# Mutating a minibinder against a Bacteroidales phosphatase

The target is a dual specificity protein phosphatase family protein from Bacteroidales.

Target sequence, possibly a single domain: MDKYKFAEISTRPFPSILDVENPWIFGKTGVVINVSEHEDQRVINIYKKKKINYYHFPLNEESENMGWENILKAVSVLLNCVQNQIPAIVHCIGGNNRSPLIVECLYFVLYQEHLPDEYKGCFNHLFYNLSNGHIPFILKEVEHSLSQLSNAITQDSFTELM

Starting binder sequence: NMSDEERIENLLDIAQKRVEKAGELAEKAGNKEMIEIAEEIRELLSEVEEKIAEGGDSEEIQKELRKVIREAVDLILEAKRELQ

Structure prediction before any mutation:
Amino acid sequence: MDKYKFAEISTRPFPSILDVENPWIFGKTGVVINVSEHEDQRVINIYKKKKINYYHFPLNEESENMGWENILKAVSVLLNCVQNQIPAIVHCIGGNNRSPLIVECLYFVLYQEHLPDEYKGCFNHLFYNLSNGHIPFILKEVEHSLSQLSNAITQDSFTELM
Amino acid sequence: NMSDEERIENLLDIAQKRVEKAGELAEKAGNKEMIEIAEEIRELLSEVEEKIAEGGDSEEIQKELRKVIREAVDLILEAKRELQ
């Protein structure tokens, strides 16, 4: 599980039942965002019992833009988490492409630049190489829509785009 | 695709709004250190605005605007944490 230094956000592979029950991984987690196309109802039931807010915004890796609407939704939820100090986990299947992409989009909305290497977790060089063709292209294509979120940090409430 | 001029205009607008919000929240938190930091960020923004008006180097201006934005966002989040 990779943790980002600029916020209480982690990316990880698809969690097992044992992962979700592990307090070292999920003990403070308030939000989980699943950006894979897969769901596990057993894990979702545990989120409900623990009062973890679960969101499913699947991204299609074979799509040219990976489903930009779901990128915007995931970033909107994370913007709310960052502003309210809610620890969040974003996951896909492997934890190496789709979930780190969401965090890079969030960073761009916050800071208007790409995520610096010193803020990325372990093995960020692999993530950077895998996403170079996706992240620059996706940000360019959806930059206008992400700019609508740029005002969220200056507002008292961030529910207008959801 | 944005031109350099359009990109500077967009970054400037974002920087101005976030610097204003950072100052608002620093005052609301009543934290003297945060208020001083907010004043320093305002000074940095003013310096960049002068460089824009004088027709300074586009790449350097964009870099400085991103620095202002980074510092303002960090202060906003820190102040919101204190107010929570």

Every structure and binding effect described here is predicted by computation, not measured.

## Variant 1: L11->V and R18->K

Problem: The starting design is the first reference. What happens when two side chains on its helix 1 are shortened?

Solution: The variant ranks far worse. V11 loses the contact L11 makes with target Q112. R18 hydrogen-bonds to the target backbone at V109, L110 and S150 and rests against I153, whereas K18 keeps only the S150 bond. Binder R66 gains a contact with target E113, but helix 1 loses much of its hold, and either mutation could be responsible for the drop.

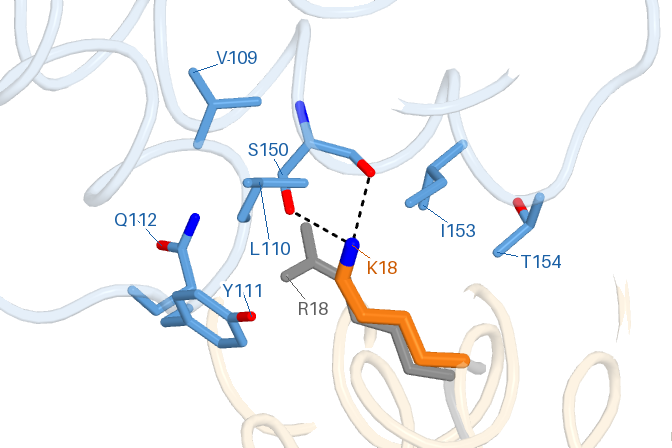
R18->K near target V109, L110 and S150, with the old side chain gray, the new one orange and target residues blue. Dashes in these pictures mark polar contacts in a single prediction; only those that persist from model to model count as bonds in the text.

## Variant 2: N1->Y and R18->L

Problem: How does the binder fare with tyrosine at its N-terminus and leucine at position 18?

Solution: It ranks worse than the reference. Y1 settles against target K140, and binder R66 again meets target E113. L18 touches target T154 but has no polar group to offer the backbone, a plausible cost that this pairing does not isolate.

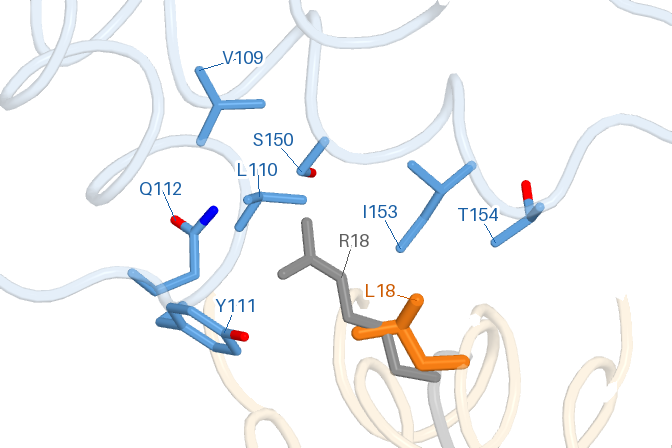
R18->L beside target V109, L110, S150 and T154.

## Variant 3: R81->A and Q84->N

Problem: What comes of trimming position 81, on helix 3, and position 84, in the binder's tail?

Solution: The design ranks better, and both mutations enter the reference. A81 still touches target Q85, so that contact needs no long, charged side chain. Binder Q84 only grazes the target, while the shorter N84 hydrogen-bonds to Q85. Binder R18 also picks up target T154. The new bond may help, although the credit cannot be divided.

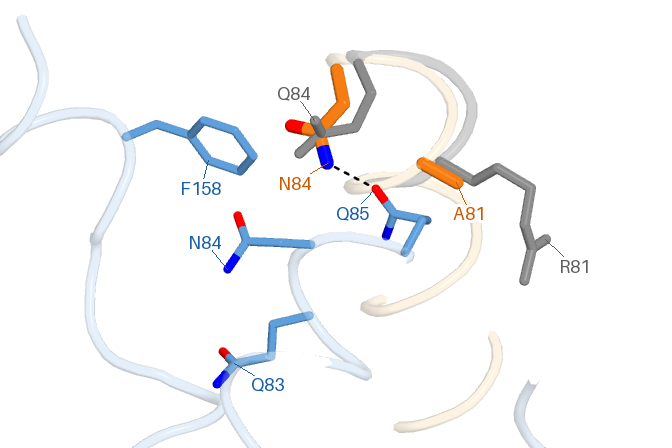
Binder mutations R81->A and Q84->N with target Q83, N84 and Q85.

## Variant 4: R66->A and I69->Y

Problem: On helix 3, one side chain shrinks while its neighbour becomes aromatic. How does the pair compare?

Solution: It ranks far worse, and the binder cannot be placed reliably on the target. In the reference, R66 bonds to the backbone of target Q112, and I69 lies against target Y111 and Q112. Tyrosine may be too bulky there, but no dependable new contacts are available to test that idea.

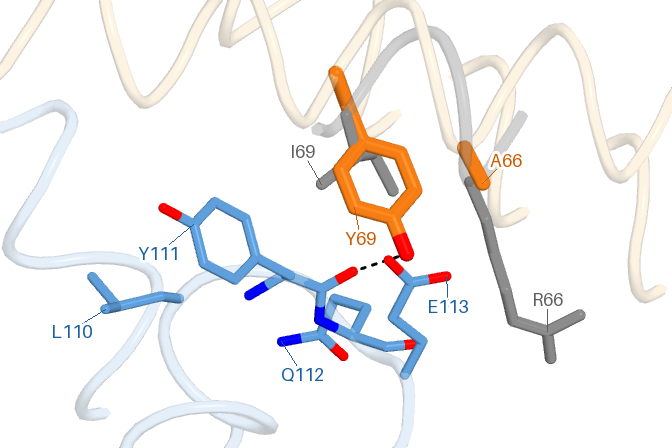
R66->A and I69->Y beside target Y111, Q112 and E113.

## Variant 5: S3->T and R66->L

Problem: What if position 66 becomes leucine, along with threonine in the binder's N-terminal loop?

Solution: This variant ranks better and becomes the reference. Position 3 has no lasting target contact in either form. L66 trades arginine's backbone hydrogen bond for packing against target Q112 and E113, perhaps using the nonpolar stems of those side chains. It is the likelier contributor, though it is not tested alone.

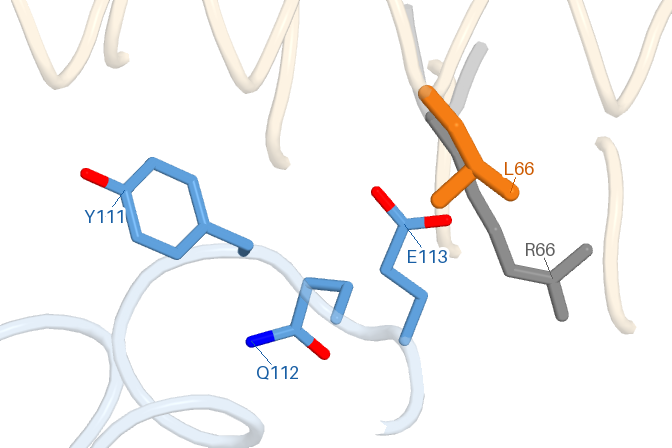
R66->L with target Y111, Q112 and E113.

## Variant 6: N84->Q

Problem: Does returning the binder's last residue to glutamine matter?

Solution: The ranking is about the same, so the reference keeps asparagine. Binder Q84 replaces the hydrogen bond to target Q85 with one to target N84, and leans on both residues. Either amide seems able to find a partner here, which cautions against crediting variant 3 to asparagine alone.

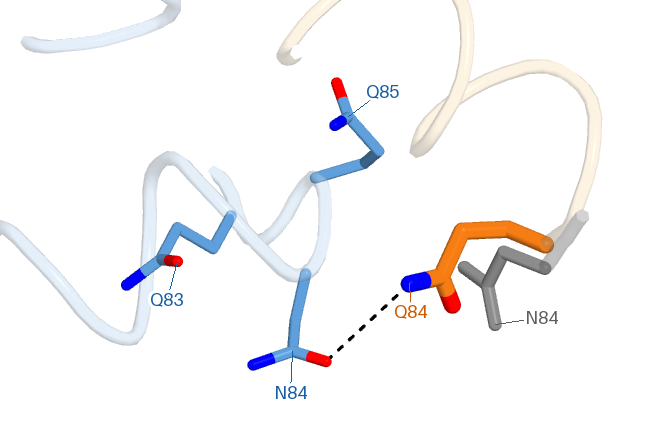
Binder N84->Q near target Q83, N84 and Q85.

## Variant 7: R70->E

Problem: What does reversing a charge on helix 3 do?

Solution: The variant ranks roughly level with the reference, and R70 stays. The salt bridge to target E113 disappears, but binder E70 and D74 both pair with target K5, and the contact with target Y111 persists. With target charges of both signs within reach, one pairing apparently substitutes for the other.

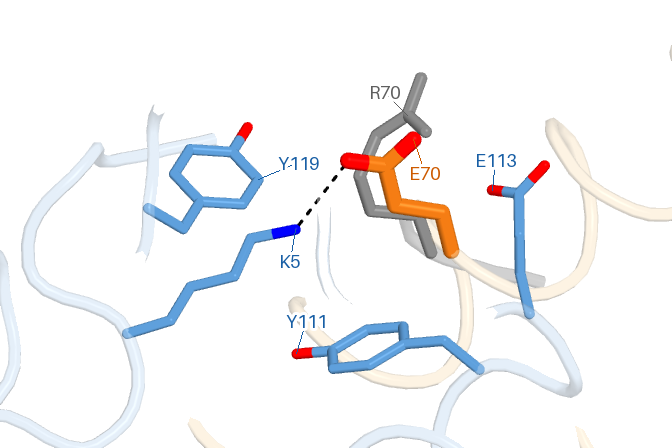
R70->E among target K5, Y111 and E113.

## Variant 8: R70->I and D74->Y

Problem: How does helix 3 respond when two charged residues give way to more hydrophobic ones?

Solution: The design ranks far worse, with no trustworthy bound arrangement. The mutations remove the groups behind R70's salt bridge to target E113 and D74's hydrogen bond to target Y111. Since position 70 tolerates glutamate, suspicion falls on D74->Y, but isoleucine can form no salt bridge and may share the blame.

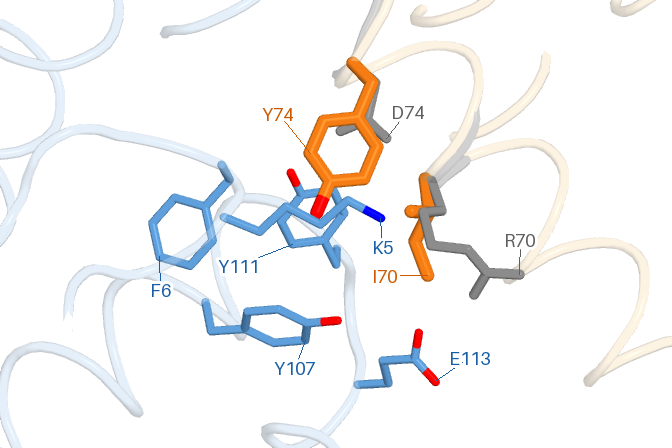
R70->I and D74->Y, laid onto the earlier design's pose, near target K5, Y111 and E113.

## Variant 9: K80->L and N84->E

Problem: What follows from putting leucine late in helix 3 and an acid at the binder's C-terminus?

Solution: This pair ranks worse. L80 touches target Q83 and Q85 but cannot reproduce lysine's hydrogen bonds to Q83 and the I153 backbone. E84 loses the bond to target Q85 and only brushes it. Elsewhere, binder L77 parts from target V82 and Q83, and binder R18 loses its bond to target L110. The original polar pair may therefore help seat the helix.

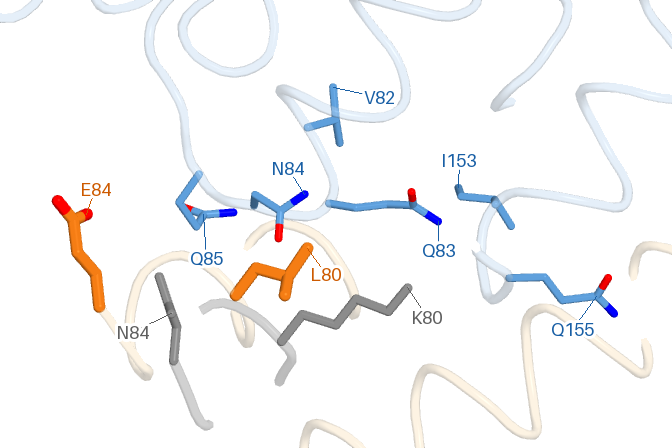
Binder K80->L and N84->E with target Q83, Q85 and I153.

## Variant 10: R18->H

Problem: How does histidine compare with arginine at position 18 of helix 1?

Solution: Histidine ranks better and is carried forward. It gives up the backbone bonds to target V109 and L110, keeps the one to S150, stays against I153 and T154, and adds N151. Binder L77 loses touch with target I153. This single mutation owns the gain, probably because a compact ring can both donate a hydrogen bond and fit closely along this target helix.

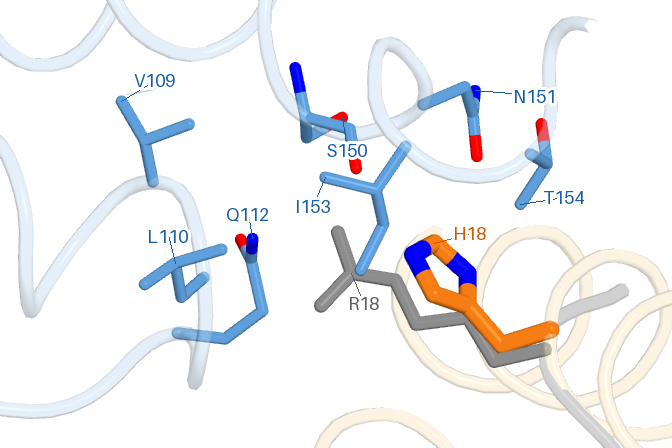
R18->H beside target S150, N151, I153 and T154.

## Variant 11: L77->Y

Problem: What is the effect of an aromatic ring at position 77 of helix 3?

Solution: The result ranks far worse. Y77 retains leucine's contacts with target V82 and Q83 and also reaches L110. However, binder H18 loses its S150 bond and N151 contact, and binder V73 separates from target I153. The larger ring seems to gain its local contact by displacing other parts of the interface.

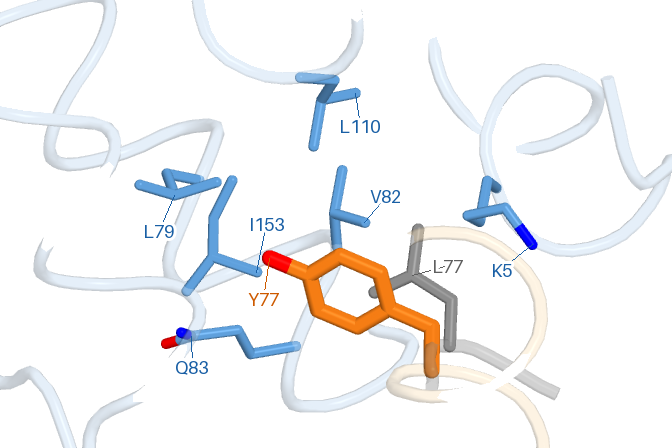
L77->Y among target V82, Q83, L110 and I153.

## Variant 12: H18->I and E78->K

Problem: Where does isoleucine at position 18, combined with a charge reversal on helix 3, leave the design?

Solution: It ranks far worse, and its placement on the target is uncertain. Binder E78 has no stable target contact, whereas H18 bonds to target S150 and lies along N151, I153 and T154. Losing that polar ring is the more direct explanation, though an effect of K78 cannot be excluded.

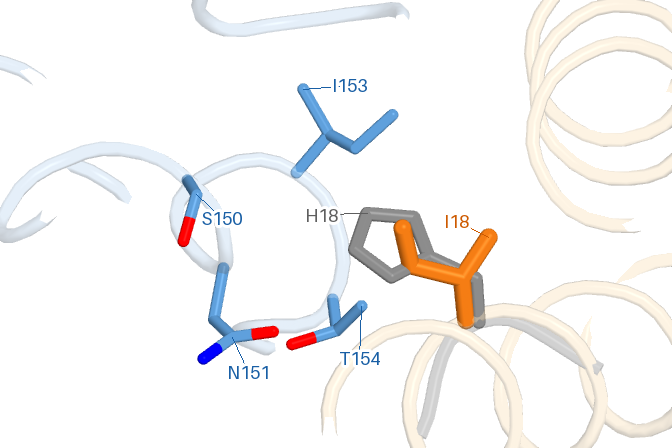
H18->I, overlaid on the earlier design's pose, with target S150, N151, I153 and T154.

## Variant 13: E24->P and K80->M

Problem: How do proline in helix 1 and methionine in helix 3 perform together?

Solution: Together they rank far worse. P24 removes a negative charge near target D156, but proline tends to distort helices. Consistent with that, binder K21 loses its salt bridge to D156 and H18 leaves target N151, although binder R7 gains a backbone bond to target Q112. M80 still touches target Q83 but lacks lysine's hydrogen bonds, so both mutations may carry a cost.

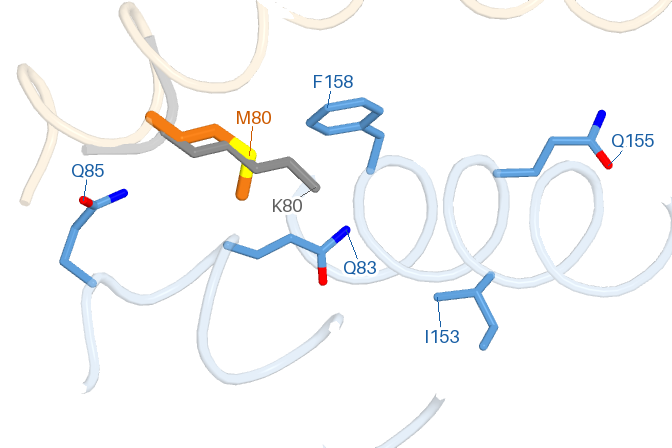
K80->M near target Q83, Q85 and I153.

## Variant 14: L44->Q

Problem: Does exchanging a leucine on helix 2 for glutamine change anything?

Solution: The ranking is essentially unchanged, and L44 is retained. Neither side chain engages the target consistently, which fits an interface built on helices 1 and 3.

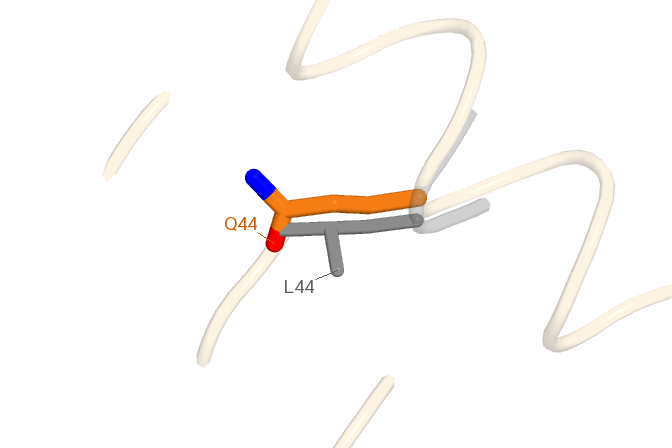
L44->Q, with no target residue close enough to be drawn.

## Variant 15: A81->G

Problem: What happens when position 81, near the end of helix 3, loses its methyl group?

Solution: Glycine ranks worse than alanine. The contact with target Q85 fades, binder K80 stops resting against target Q83, and binder H18 loses target N151. Beyond removing a small packing surface, glycine probably loosens the end of the helix.

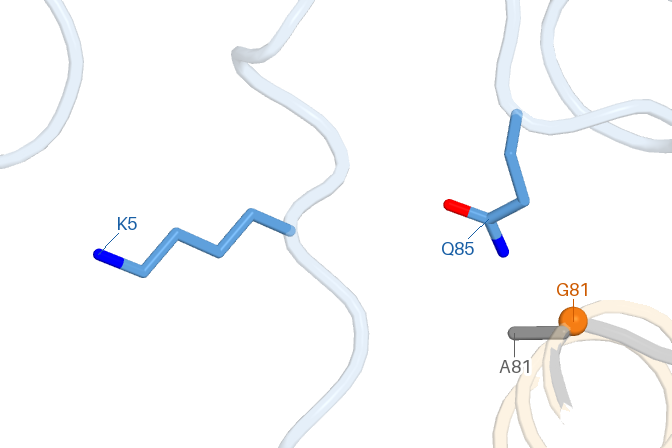
A81->G with target K5 and Q85.

## Variant 16: H18->E and K21->E

Problem: How does the design fare with glutamates on adjacent turns of helix 1?

Solution: It ranks far worse and yields no convincing complex. Charged glutamate cannot donate H18's hydrogen bond to the target S150 backbone, and E21 would face target D156 with a like charge where K21 forms a salt bridge. Both explanations are inferred from the reference's contacts.

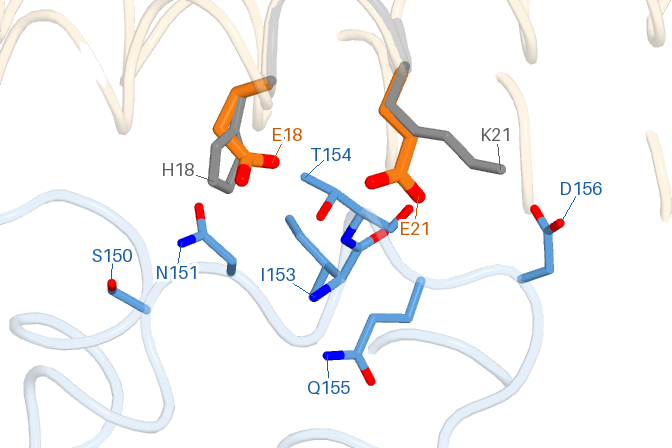
H18->E and K21->E, laid onto the earlier design's pose, near target S150, T154 and D156.

## Variant 17: K21->V and R70->E

Problem: What if the charge reversal at position 70 is paired with valine on helix 1?

Solution: The combination ranks far worse, with no reliable binding position. R70->E alone is neutral on an earlier reference, which points toward K21->V. Valine cannot form lysine's salt bridge to target D156 and may not reach T154. A joint effect of the mutations remains possible.

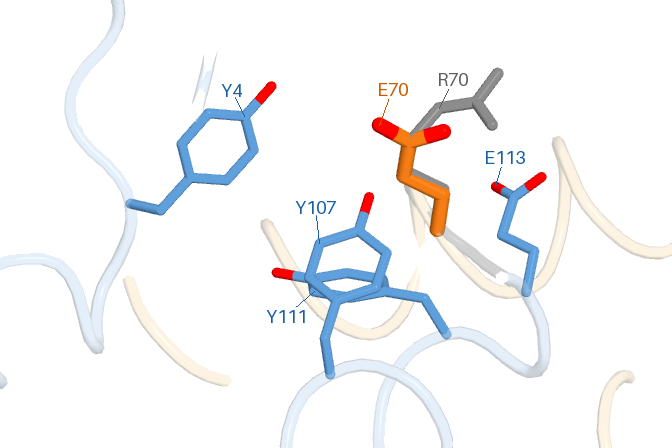
R70->E beside target Y107, Y111 and E113.

## The final design and what the target wants

The best design is variant 10, which carries S3->T, R18->H, R66->L, R81->A and Q84->N. It ranks far better than the start, and its interface is predicted with confidence.

Final binder sequence: NMTDEERIENLLDIAQKHVEKAGELAEKAGNKEMIEIAEEIRELLSEVEEKIAEGGDSEEIQKELLKVIREAVDLILEAKAELN

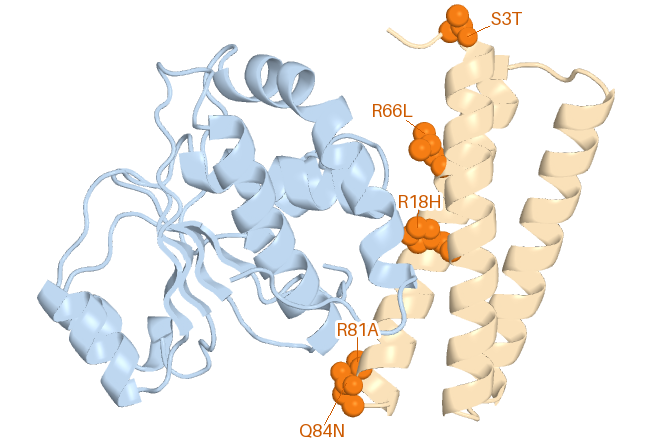
The whole final complex, with the target pale blue, the binder pale orange and side chains that differ from the start as orange spheres.

On helix 1, the predictions favor histidine at position 18, bonding to the target S150 backbone while fitting against N151, I153 and T154. They also favor keeping K21 opposite target D156, with L11 and I14 covering target Q112.

On helix 3, the favored design presents aliphatic side chains. L66, I69, V73, I76 and L77 span a target surface made of L110 to Q112, I153, V82 and Q83. Polar residues border this strip: D74 bonds to target Y111, and K80 to target Q83 and the I153 backbone. Position 70 accepts arginine or glutamate, position 81 prefers alanine to glycine, and binder position 84 takes either amide.

The predictions disfavor tyrosine at position 77, even though it adds a local contact. On the weaker evidence of paired mutations, they also argue against tyrosine at 69 or 74, proline at 24, acids at 18 and 21, and nonpolar replacements at 18, 21 or 80.